# Tuning a minibinder against Klebsiella aerogenes dihydrofolate reductase

The surface this binder covers on Klebsiella aerogenes dihydrofolate reductase is a stretch of beta sheet, with an exposed phenylalanine and histidine, bordered by loops rich in acidic residues. All structures and binding outcomes here are computed, and none has been checked by experiment.

Target sequence: MISLIAALAVDRVIGMENAMPWDLPADLAWFKRNTLNKPVVMGRLTWESIGRPLPGRKNIVISSKPGSDDRVQWVKSVDEAIAACGDAEEIMVIGGGRVYEQFLPKAHKLYLTHIDAEVEGDTHFPDYDPDEWESVFSEFHDADAQNSHSYCFEILERR

Starting binder, 94 residues: MDRVVRAIKRVFDLIAEAEGVKGFEIFLRELDPEAPVPVYTVIVKYKGSAYFVKYAGDPSAKEEVLDHFRRALKRRGLERLLPEVERIVEEFAQ

Predicted starting complex, target first:
Amino acid sequence: MISLIAALAVDRVIGMENAMPWDLPADLAWFKRNTLNKPVVMGRLTWESIGRPLPGRKNIVISSKPGSDDRVQWVKSVDEAIAACGDAEEIMVIGGGRVYEQFLPKAHKLYLTHIDAEVEGDTHFPDYDPDEWESVFSEFHDADAQNSHSYCFEILERR
Amino acid sequence: MDRVVRAIKRVFDLIAEAEGVKGFEIFLRELDPEAPVPVYTVIVKYKGSAYFVKYAGDPSAKEEVLDHFRRALKRRGLERLLPEVERIVEEFAQ
Repeated sequence: MISLIAALAVDRVIGMENAMPWDLPADLAWFKRNTLNKPVVMGRLTWESIGRPLPGRKNIVISSKPGSDDRVQWVKSVDEAIAACGDAEEIMVIGGGRVYEQFLPKAHKLYLTHIDAEVEGDTHFPDYDPDEWESVFSEFHDADAQNSHSYCFEILERR
Repeated sequence: MDRVVRAIKRVFDLIAEAEGVKGFEIFLRELDPEAPVPVYTVIVKYKGSAYFVKYAGDPSAKEEVLDHFRRALKRRGLERLLPEVERIVEEFAQ
């Protein structure tokens, strides 16, 4: 099963975690909780933003260029990324925008964090059709002493 | 309370019509029910995004809701709707 996991500003704006104007330890915990012990698939720019392998997860990077780090598995296509995951029950696609677009047609589950932040950006999470997806989990949280913005966790499953 | 939610819903109905969107979902949450002045968030799931319209349960609600929609209409290129949006919010924030 292929799942996408993403944090979205208003209007589905996405970007690098370190470039976004929020500090959300709760979202980092949600991300870790839902990706730990699963293969993660990302594009080169997302890999470069993270800068090191995510622990406790098989890291797969899609790039047309030769790999530059032996700590992760480099592949050249969506199909090669899926093959690299072997018999894993769930494959977690962690971005960026191009990779989300390539995997969305194959995905059956979305893990979204909706963040109450208005961010300037030209990169968006794919404009998925809400009628094709059922919301099966929703959990709202207000900003607090540790989390700079309100956020809502959501899980959607393809109908 | 439900007057403010109805106003928000009517505004999103206008936005959805202008953008050709079939529908949206709307939820109310009270953030601290024991506070002297309650604070609410109306969460609108619209076109694959969520919008958080926050307001206090006091006379400031009108301005808080209007400020949110002024920004939203500008981001969406829908400033022509602002006069009607202002009318809707004025009717329900009294």

At the start, the binder's first two strands gather around target Phe140, its third strand runs past target His114, and arginines on its second helix pair with target Asp11 and Glu118. Each variant is built on the running best, initially this design.

## 1. A50F

The A50F variant is predicted to bind about as strongly as the running best. On the binder's third strand, Ala50 touches only target His114, whereas phenylalanine also reaches Cys152 and Glu154. Binder Gly48 gains a backbone hydrogen bond to target Tyr128, but binder Phe52 loses contact with target Tyr151. The gains and the loss may offset each other, and the change is not kept.

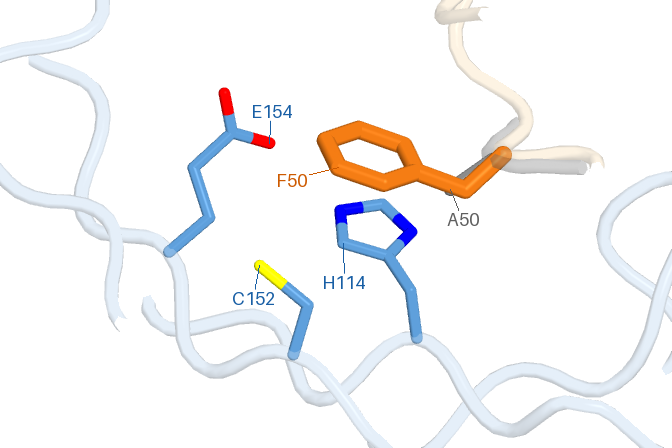
A50F beside target His114, Cys152 and Glu154, with the old side chain gray, the new one orange and target residues blue. Dashes in these pictures mark polar contacts in a single prediction; the discussion ignores those that don't recur across predictions.

## 2. V21A/H68Y

Against the target, V21A/H68Y makes for a better predicted binder. Binder loop position 21 has no stable target contact before or after. On the second helix, Tyr68 grazes target Glu118, where histidine had no lasting contact, while binder Tyr51 stops packing against target Asp11. These small shifts do not explain the gain, and neither change is isolated. Both enter the running best.

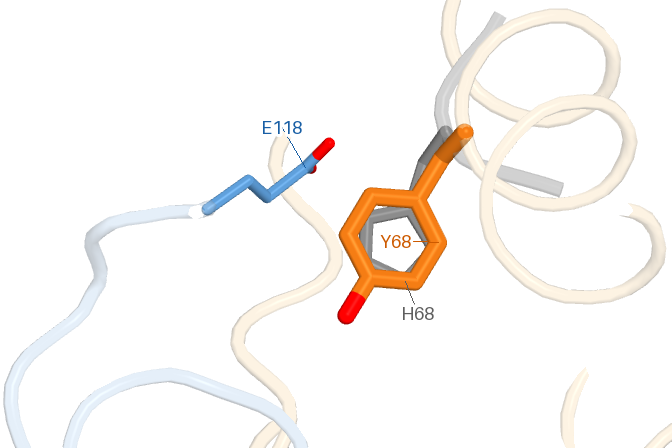
H68Y beside target Glu118.

## 3. K47E

K47E is flagged as a possible no-op for predicted affinity. This binder loop residue keeps its backbone hydrogen bond to target Arg12, a bond that needs no particular side chain. Glutamate brings negative charge near target Asp127, apparently at little net cost, and binder Thr41 gains contact with target Phe140. Lys47 stays.

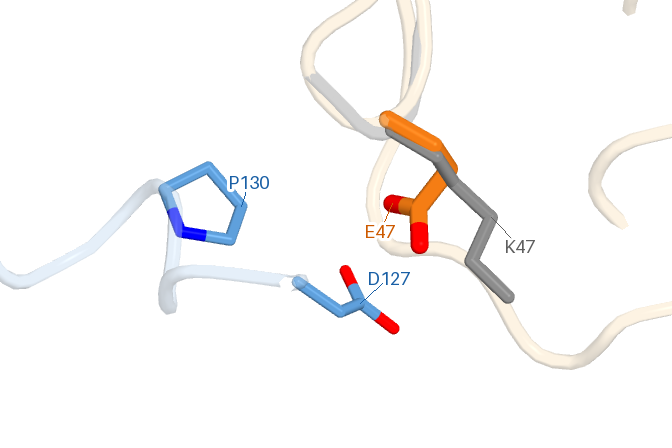
K47E with target Asp127 and Pro130.

## 4. K47R

Applied to the running best, K47R slightly favors predicted binding. Arginine retains the backbone bond to target Arg12 and adds a salt bridge to target Asp127. It also sits near the positive charge of Arg12, and binder Lys45 loses packing against target Glu154, either of which may limit the benefit. Arg47 is carried forward.

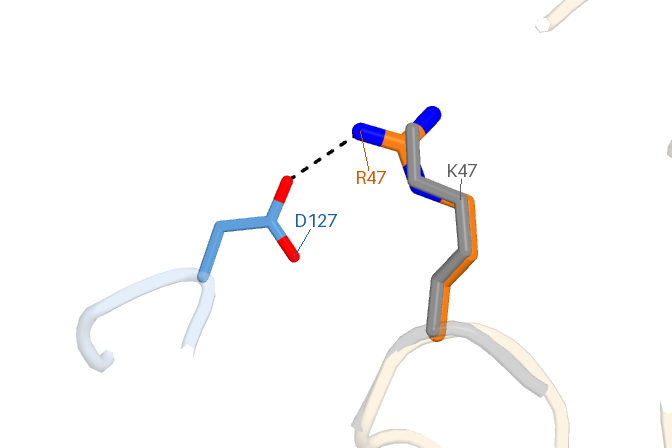
K47R next to target Asp127.

## 5. R47K/K62Y

Where R47K/K62Y is made, the binder's predicted affinity slips. Lys47 holds both the backbone bond to target Arg12 and, in this model, the salt bridge to target Asp127. Position 62, on the binder's second helix, has no stable target contact with either side chain. The direction agrees with variant 4, but the contacts do not explain the drop, and Tyr62 could contribute. Neither change is kept.

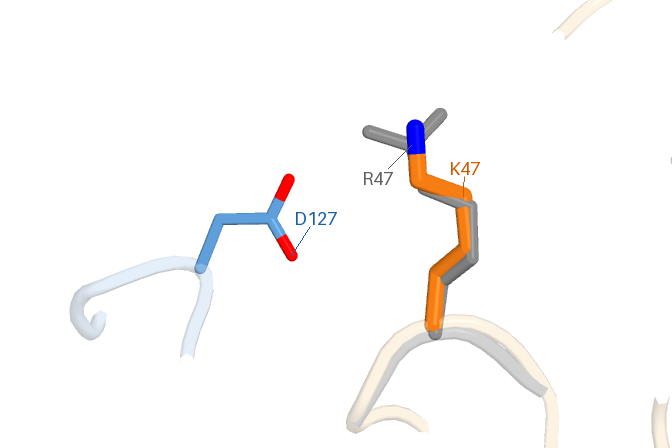
R47K next to target Asp127.

## 6. G48W/Y51K

The G48W/Y51K variant is predicted to bind far less strongly than the running best. Binder Gly48 sits in a loop that brushes target Leu8, Arg12, His114 and Tyr128, while Tyr51, on the third strand, rests on target Val10 and hydrogen-bonds to Asp11. The variant cannot be placed reliably on the target, so its contacts are unknown. Crowding by tryptophan and loss of the tyrosine are both plausible causes, and the pair is dropped.

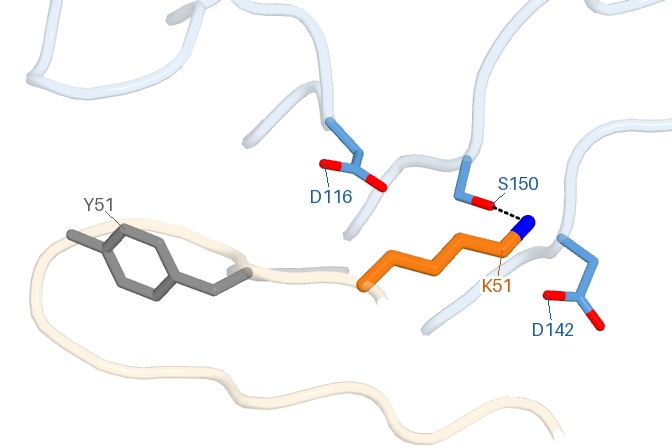
Y51K, with the old binder laid onto the new pose and target Asp116, Asp142 and Ser150 drawn.

## 7. A50F

On the updated running best, A50F makes for an essentially unchanged binder in the prediction. The ring again extends from target His114 to Cys152 and Glu154, and binder Arg29 gains a salt bridge to target Asp142. Covering more surface does not automatically improve a design, and Ala50 stays.

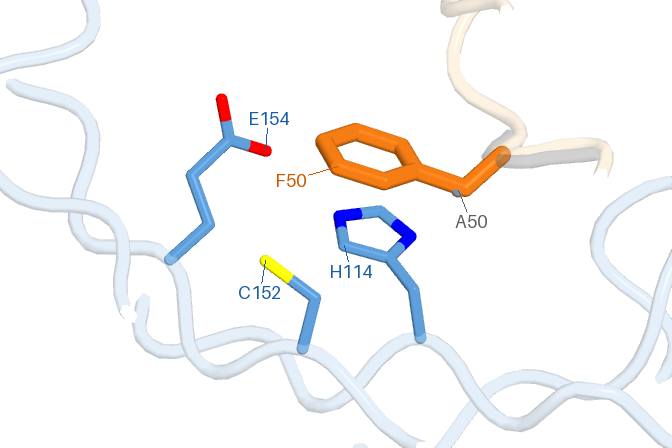
A50F against target His114, Cys152 and Glu154.

## 8. A50F/L66A

The flag on A50F/L66A is little or no change in computed affinity. Phe50 meets the same target residues as before, and position 66 on the binder's second helix has no lasting target contact either way. On the first strand, binder Leu28 and Glu30 replace Arg29 against target Phe140, with Glu30 nearing the like charge of target Asp142. Neither change is adopted.

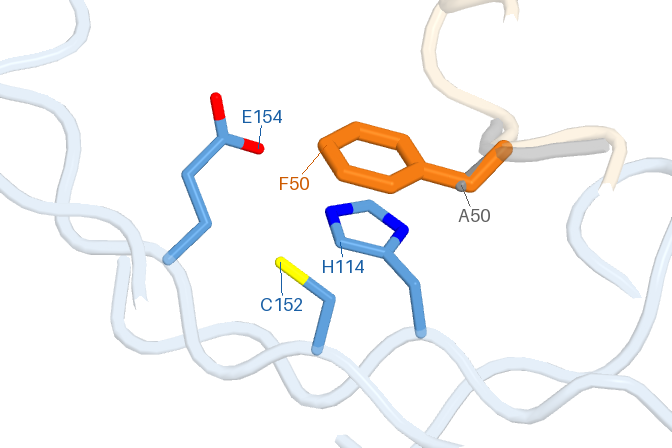
A50F with target His114, Cys152 and Glu154.

## 9. K22Q

Applied to the running best, K22Q is modelled as roughly binding-neutral. Binder Lys22, in a loop, lies against target Asp131 and forms a salt bridge with it, whereas glutamine offers a hydrogen bond. The charge pair therefore seems dispensable, though Lys22 is retained.

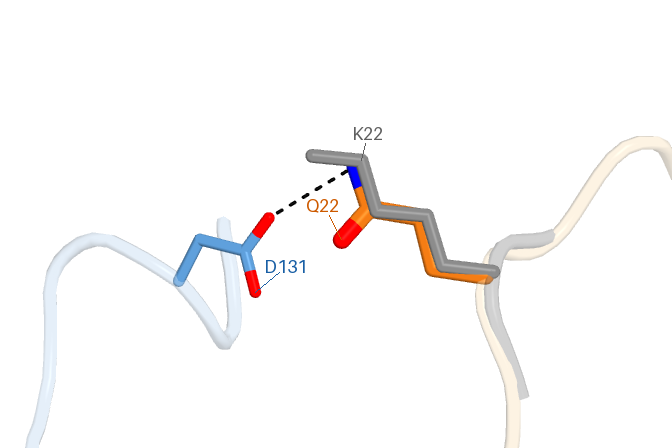
K22Q beside target Asp131.

## 10. I43V

With I43V, the binder's predicted affinity is about preserved. Valine is a methylene smaller but still reaches target Phe140 from the second strand, which may be all this position needs. Binder Lys45 and Phe52 gain packing against target Glu154 and Cys152, respectively. The running best keeps Ile43.

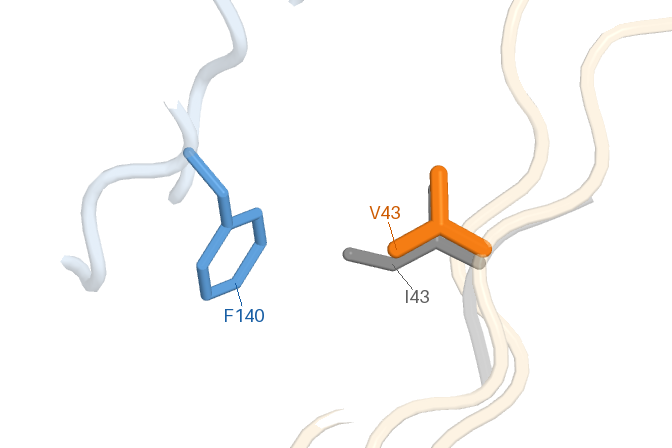
I43V against target Phe140.

## 11. K22N/K54D/Y68Q

The K22N/K54D/Y68Q variant is expected to bind much less strongly than the running best. Binder Asn22 hydrogen-bonds to target Asp131, as the tolerated glutamine did, and Gln68 skims target Glu118 as tyrosine did. On the third strand, Asp54 loses lysine's salt bridge to target Asp116 and its hydrogen bond to Ser150. Binder Arg71 and Arg75 also stop packing against target Glu118.

Reversing the charge at position 54, beside an acidic patch, is the likeliest cause, although no variant isolates it. All three changes are discarded.

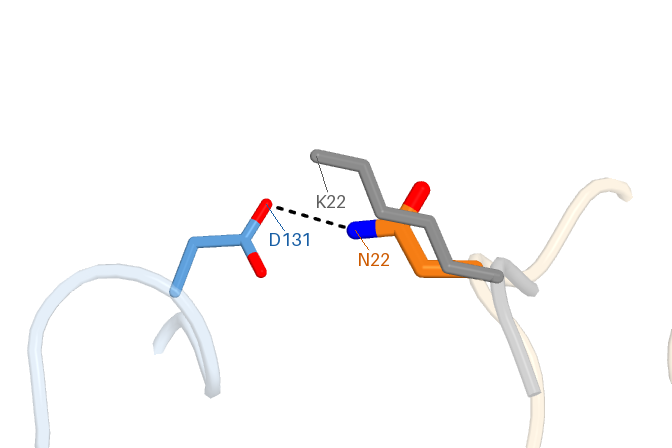
K22N beside target Asp131.

## 12. L31K

L31K makes for a binder of about the same predicted strength. Leu31, on the binder's first strand, touches target Phe140 and Asp142, while lysine keeps only the Asp142 contact and forms no salt bridge. Other binder residues around target Phe140 may cushion the loss. Leu31 stays.

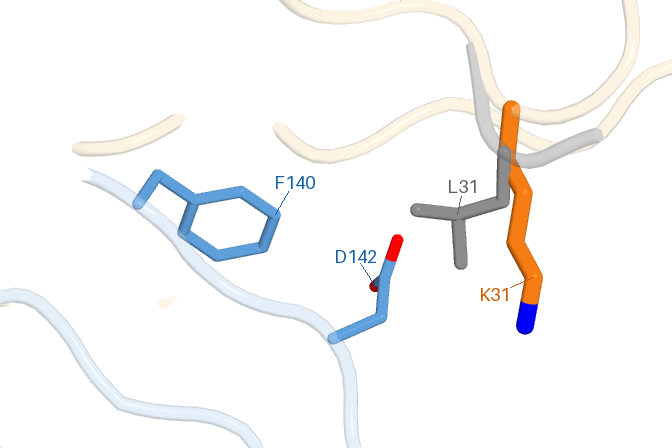
L31K with target Phe140 and Asp142.

## 13. K22Y/R29F

K22Y/R29F is flagged as possibly making no difference to predicted affinity. Binder Tyr22 lies against target Asp131 without the salt bridge, and Phe29 takes over arginine's contact with target Phe140. Packing grows elsewhere, including binder Ile43 against target Cys152, but binder Arg75 loses its salt bridge to target Glu118. The trade appears even, and neither change is kept.

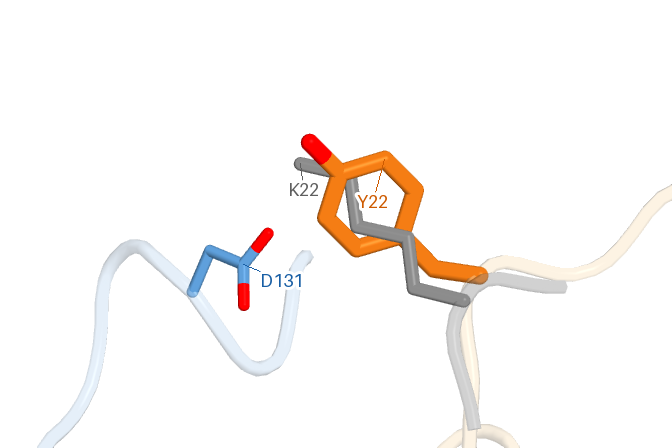
K22Y beside target Asp131.

## 14. Y51K

Applied to the running best, Y51K strongly disfavors predicted binding. With the tyrosine that met target Val10 and Asp11 gone, no reliable bound arrangement emerges. Lysine might look a good partner for aspartate, but the site seems to need a ring that both packs and donates a hydrogen bond. This change alone could account for variant 6, leaving the effect of G48W unknown. Tyr51 stays.

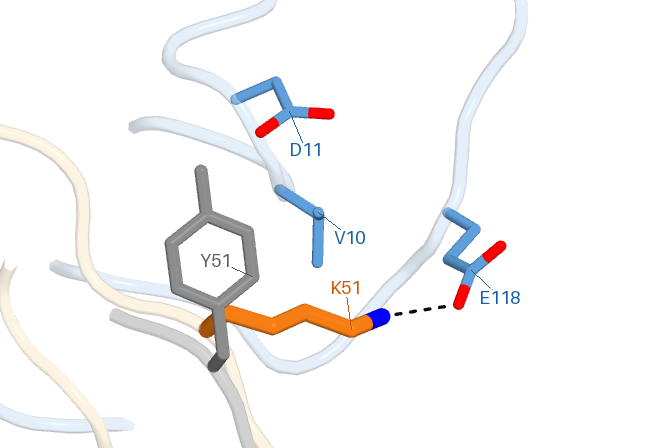
Y51K with target Val10, Asp11 and Glu118.

## 15. L28F/R29Y/A50F

Where L28F/R29Y/A50F is made, predicted affinity climbs. On the binder's first strand, position 28 has no stable target contact before or after, and Tyr29 replaces arginine against target Phe140. Phe50 again spans target His114, Cys152 and Glu154.

Aromatic packing at both patches may help, as might an effect of Phe28 within the binder. However, A50F alone was neutral, as was the variant containing R29F, so no single change earns the credit. All three are carried forward.

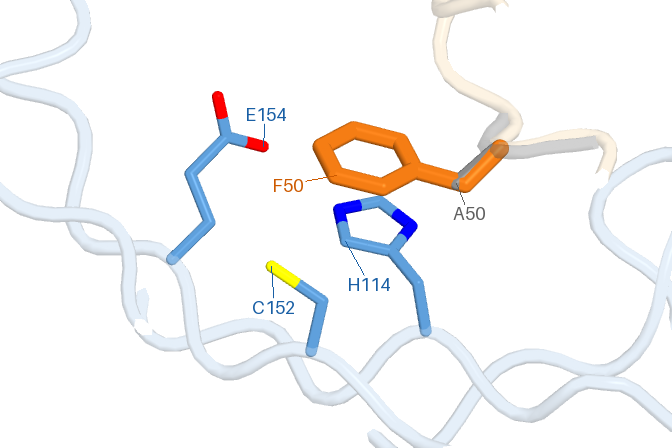
A50F alongside target His114, Cys152 and Glu154.

## 16. V39R

The V39R variant is predicted to bind slightly more strongly than the running best. Neither side chain at this second-strand position makes lasting contact with the target, and binder Lys22 loses a salt bridge to target Asp129. The contacts do not explain the gain, though extra positive charge could suit this acidic surface from a distance. Arg39 is kept.

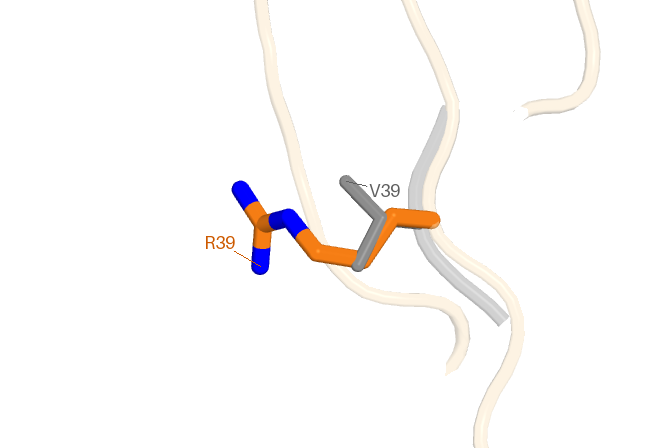
V39R, with no target residue close enough to be drawn.

## 17. I43V/R47K/F50Y

Against the target, I43V/R47K/F50Y makes for a worse predicted binder. Binder Val43 still meets target Phe140, and Tyr50 keeps the ring's contacts while adding a hydrogen bond to target Glu154. Lys47, however, only grazes target Arg12 and Asp127, losing the backbone bond and the salt bridge. That loosened loop is a reasonable suspect, but a cost from the other changes cannot be excluded. None is kept.

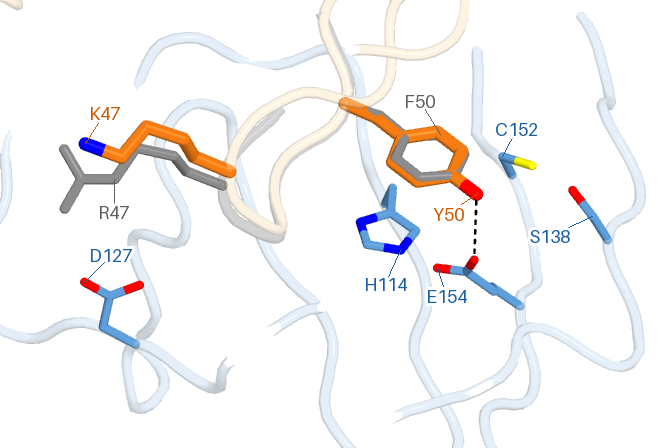
F50Y and R47K with target His114, Asp127, Ser138, Cys152 and Glu154.

## 18. F50I

F50I is flagged for a loss of predicted affinity. Isoleucine touches target His114 and Cys152 but no longer Glu154. Despite some new contacts elsewhere, binder Arg47 loses its backbone bond to target Arg12, and binder Ser49 its packing against target Asp11. Alanine also missed Glu154 yet matched phenylalanine in earlier designs, so the branched side chain may instead be unsettling the adjacent loop. Phe50 stays.

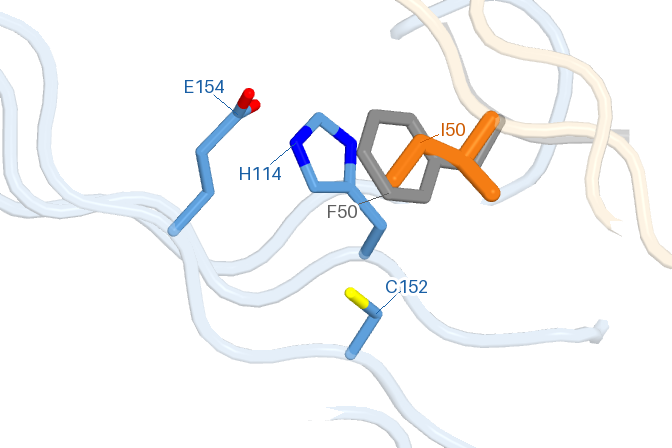
F50I against target His114, Cys152 and Glu154.

## The overall best design

The overall best is variant 16, which carries V21A/L28F/R29Y/V39R/K47R/A50F/H68Y. It is predicted to bind far better than the start, with a confidently modelled interface.

Final sequence: MDRVVRAIKRVFDLIAEAEGAKGFEIFFYELDPEAPVPRYTVIVKYRGSFYFVKYAGDPSAKEEVLDYFRRALKRRGLERLLPEVERIVEEFAQ

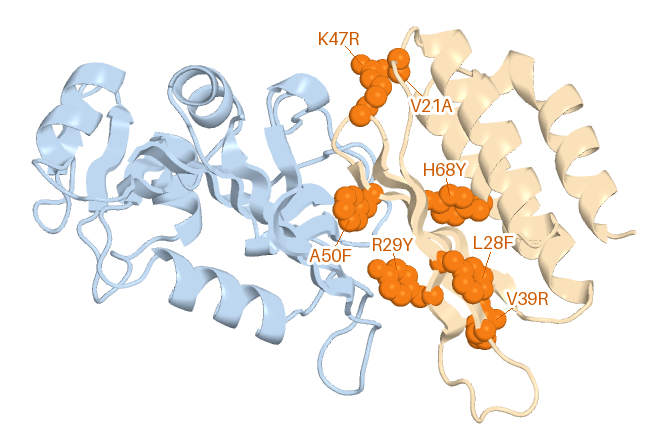
The whole final complex, with the target pale blue, the binder pale orange and side chains that differ from the start as orange spheres.

## What this target wants from a binder

The predictions favor an aromatic third strand on the binder. Tyr51, against target Val10 and Asp11, has the clearest support. Phe50 and the unvaried Phe52 cover the region around target His114, with phenylalanine preferred to isoleucine at 50. Binder Tyr29, Leu31, Thr41 and Ile43 surround target Phe140, a more forgiving patch that accepts several kinds of packing side chain.

Around these, the predictions favor positive charge facing the target's acids: binder Lys54 at Asp116 and Asp142, and Arg47 at Asp127. Binder Lys45, Arg71, Arg75 and Arg76 also form salt bridges but were never varied, while the charge at 22 appears optional.

They argue against lysine at binder position 51 and, less directly, against an acid at 54 or a return to lysine at 47. They also caution against judging by contacts alone, since added contacts were often neutral and some gains came from changes that scarcely meet the target.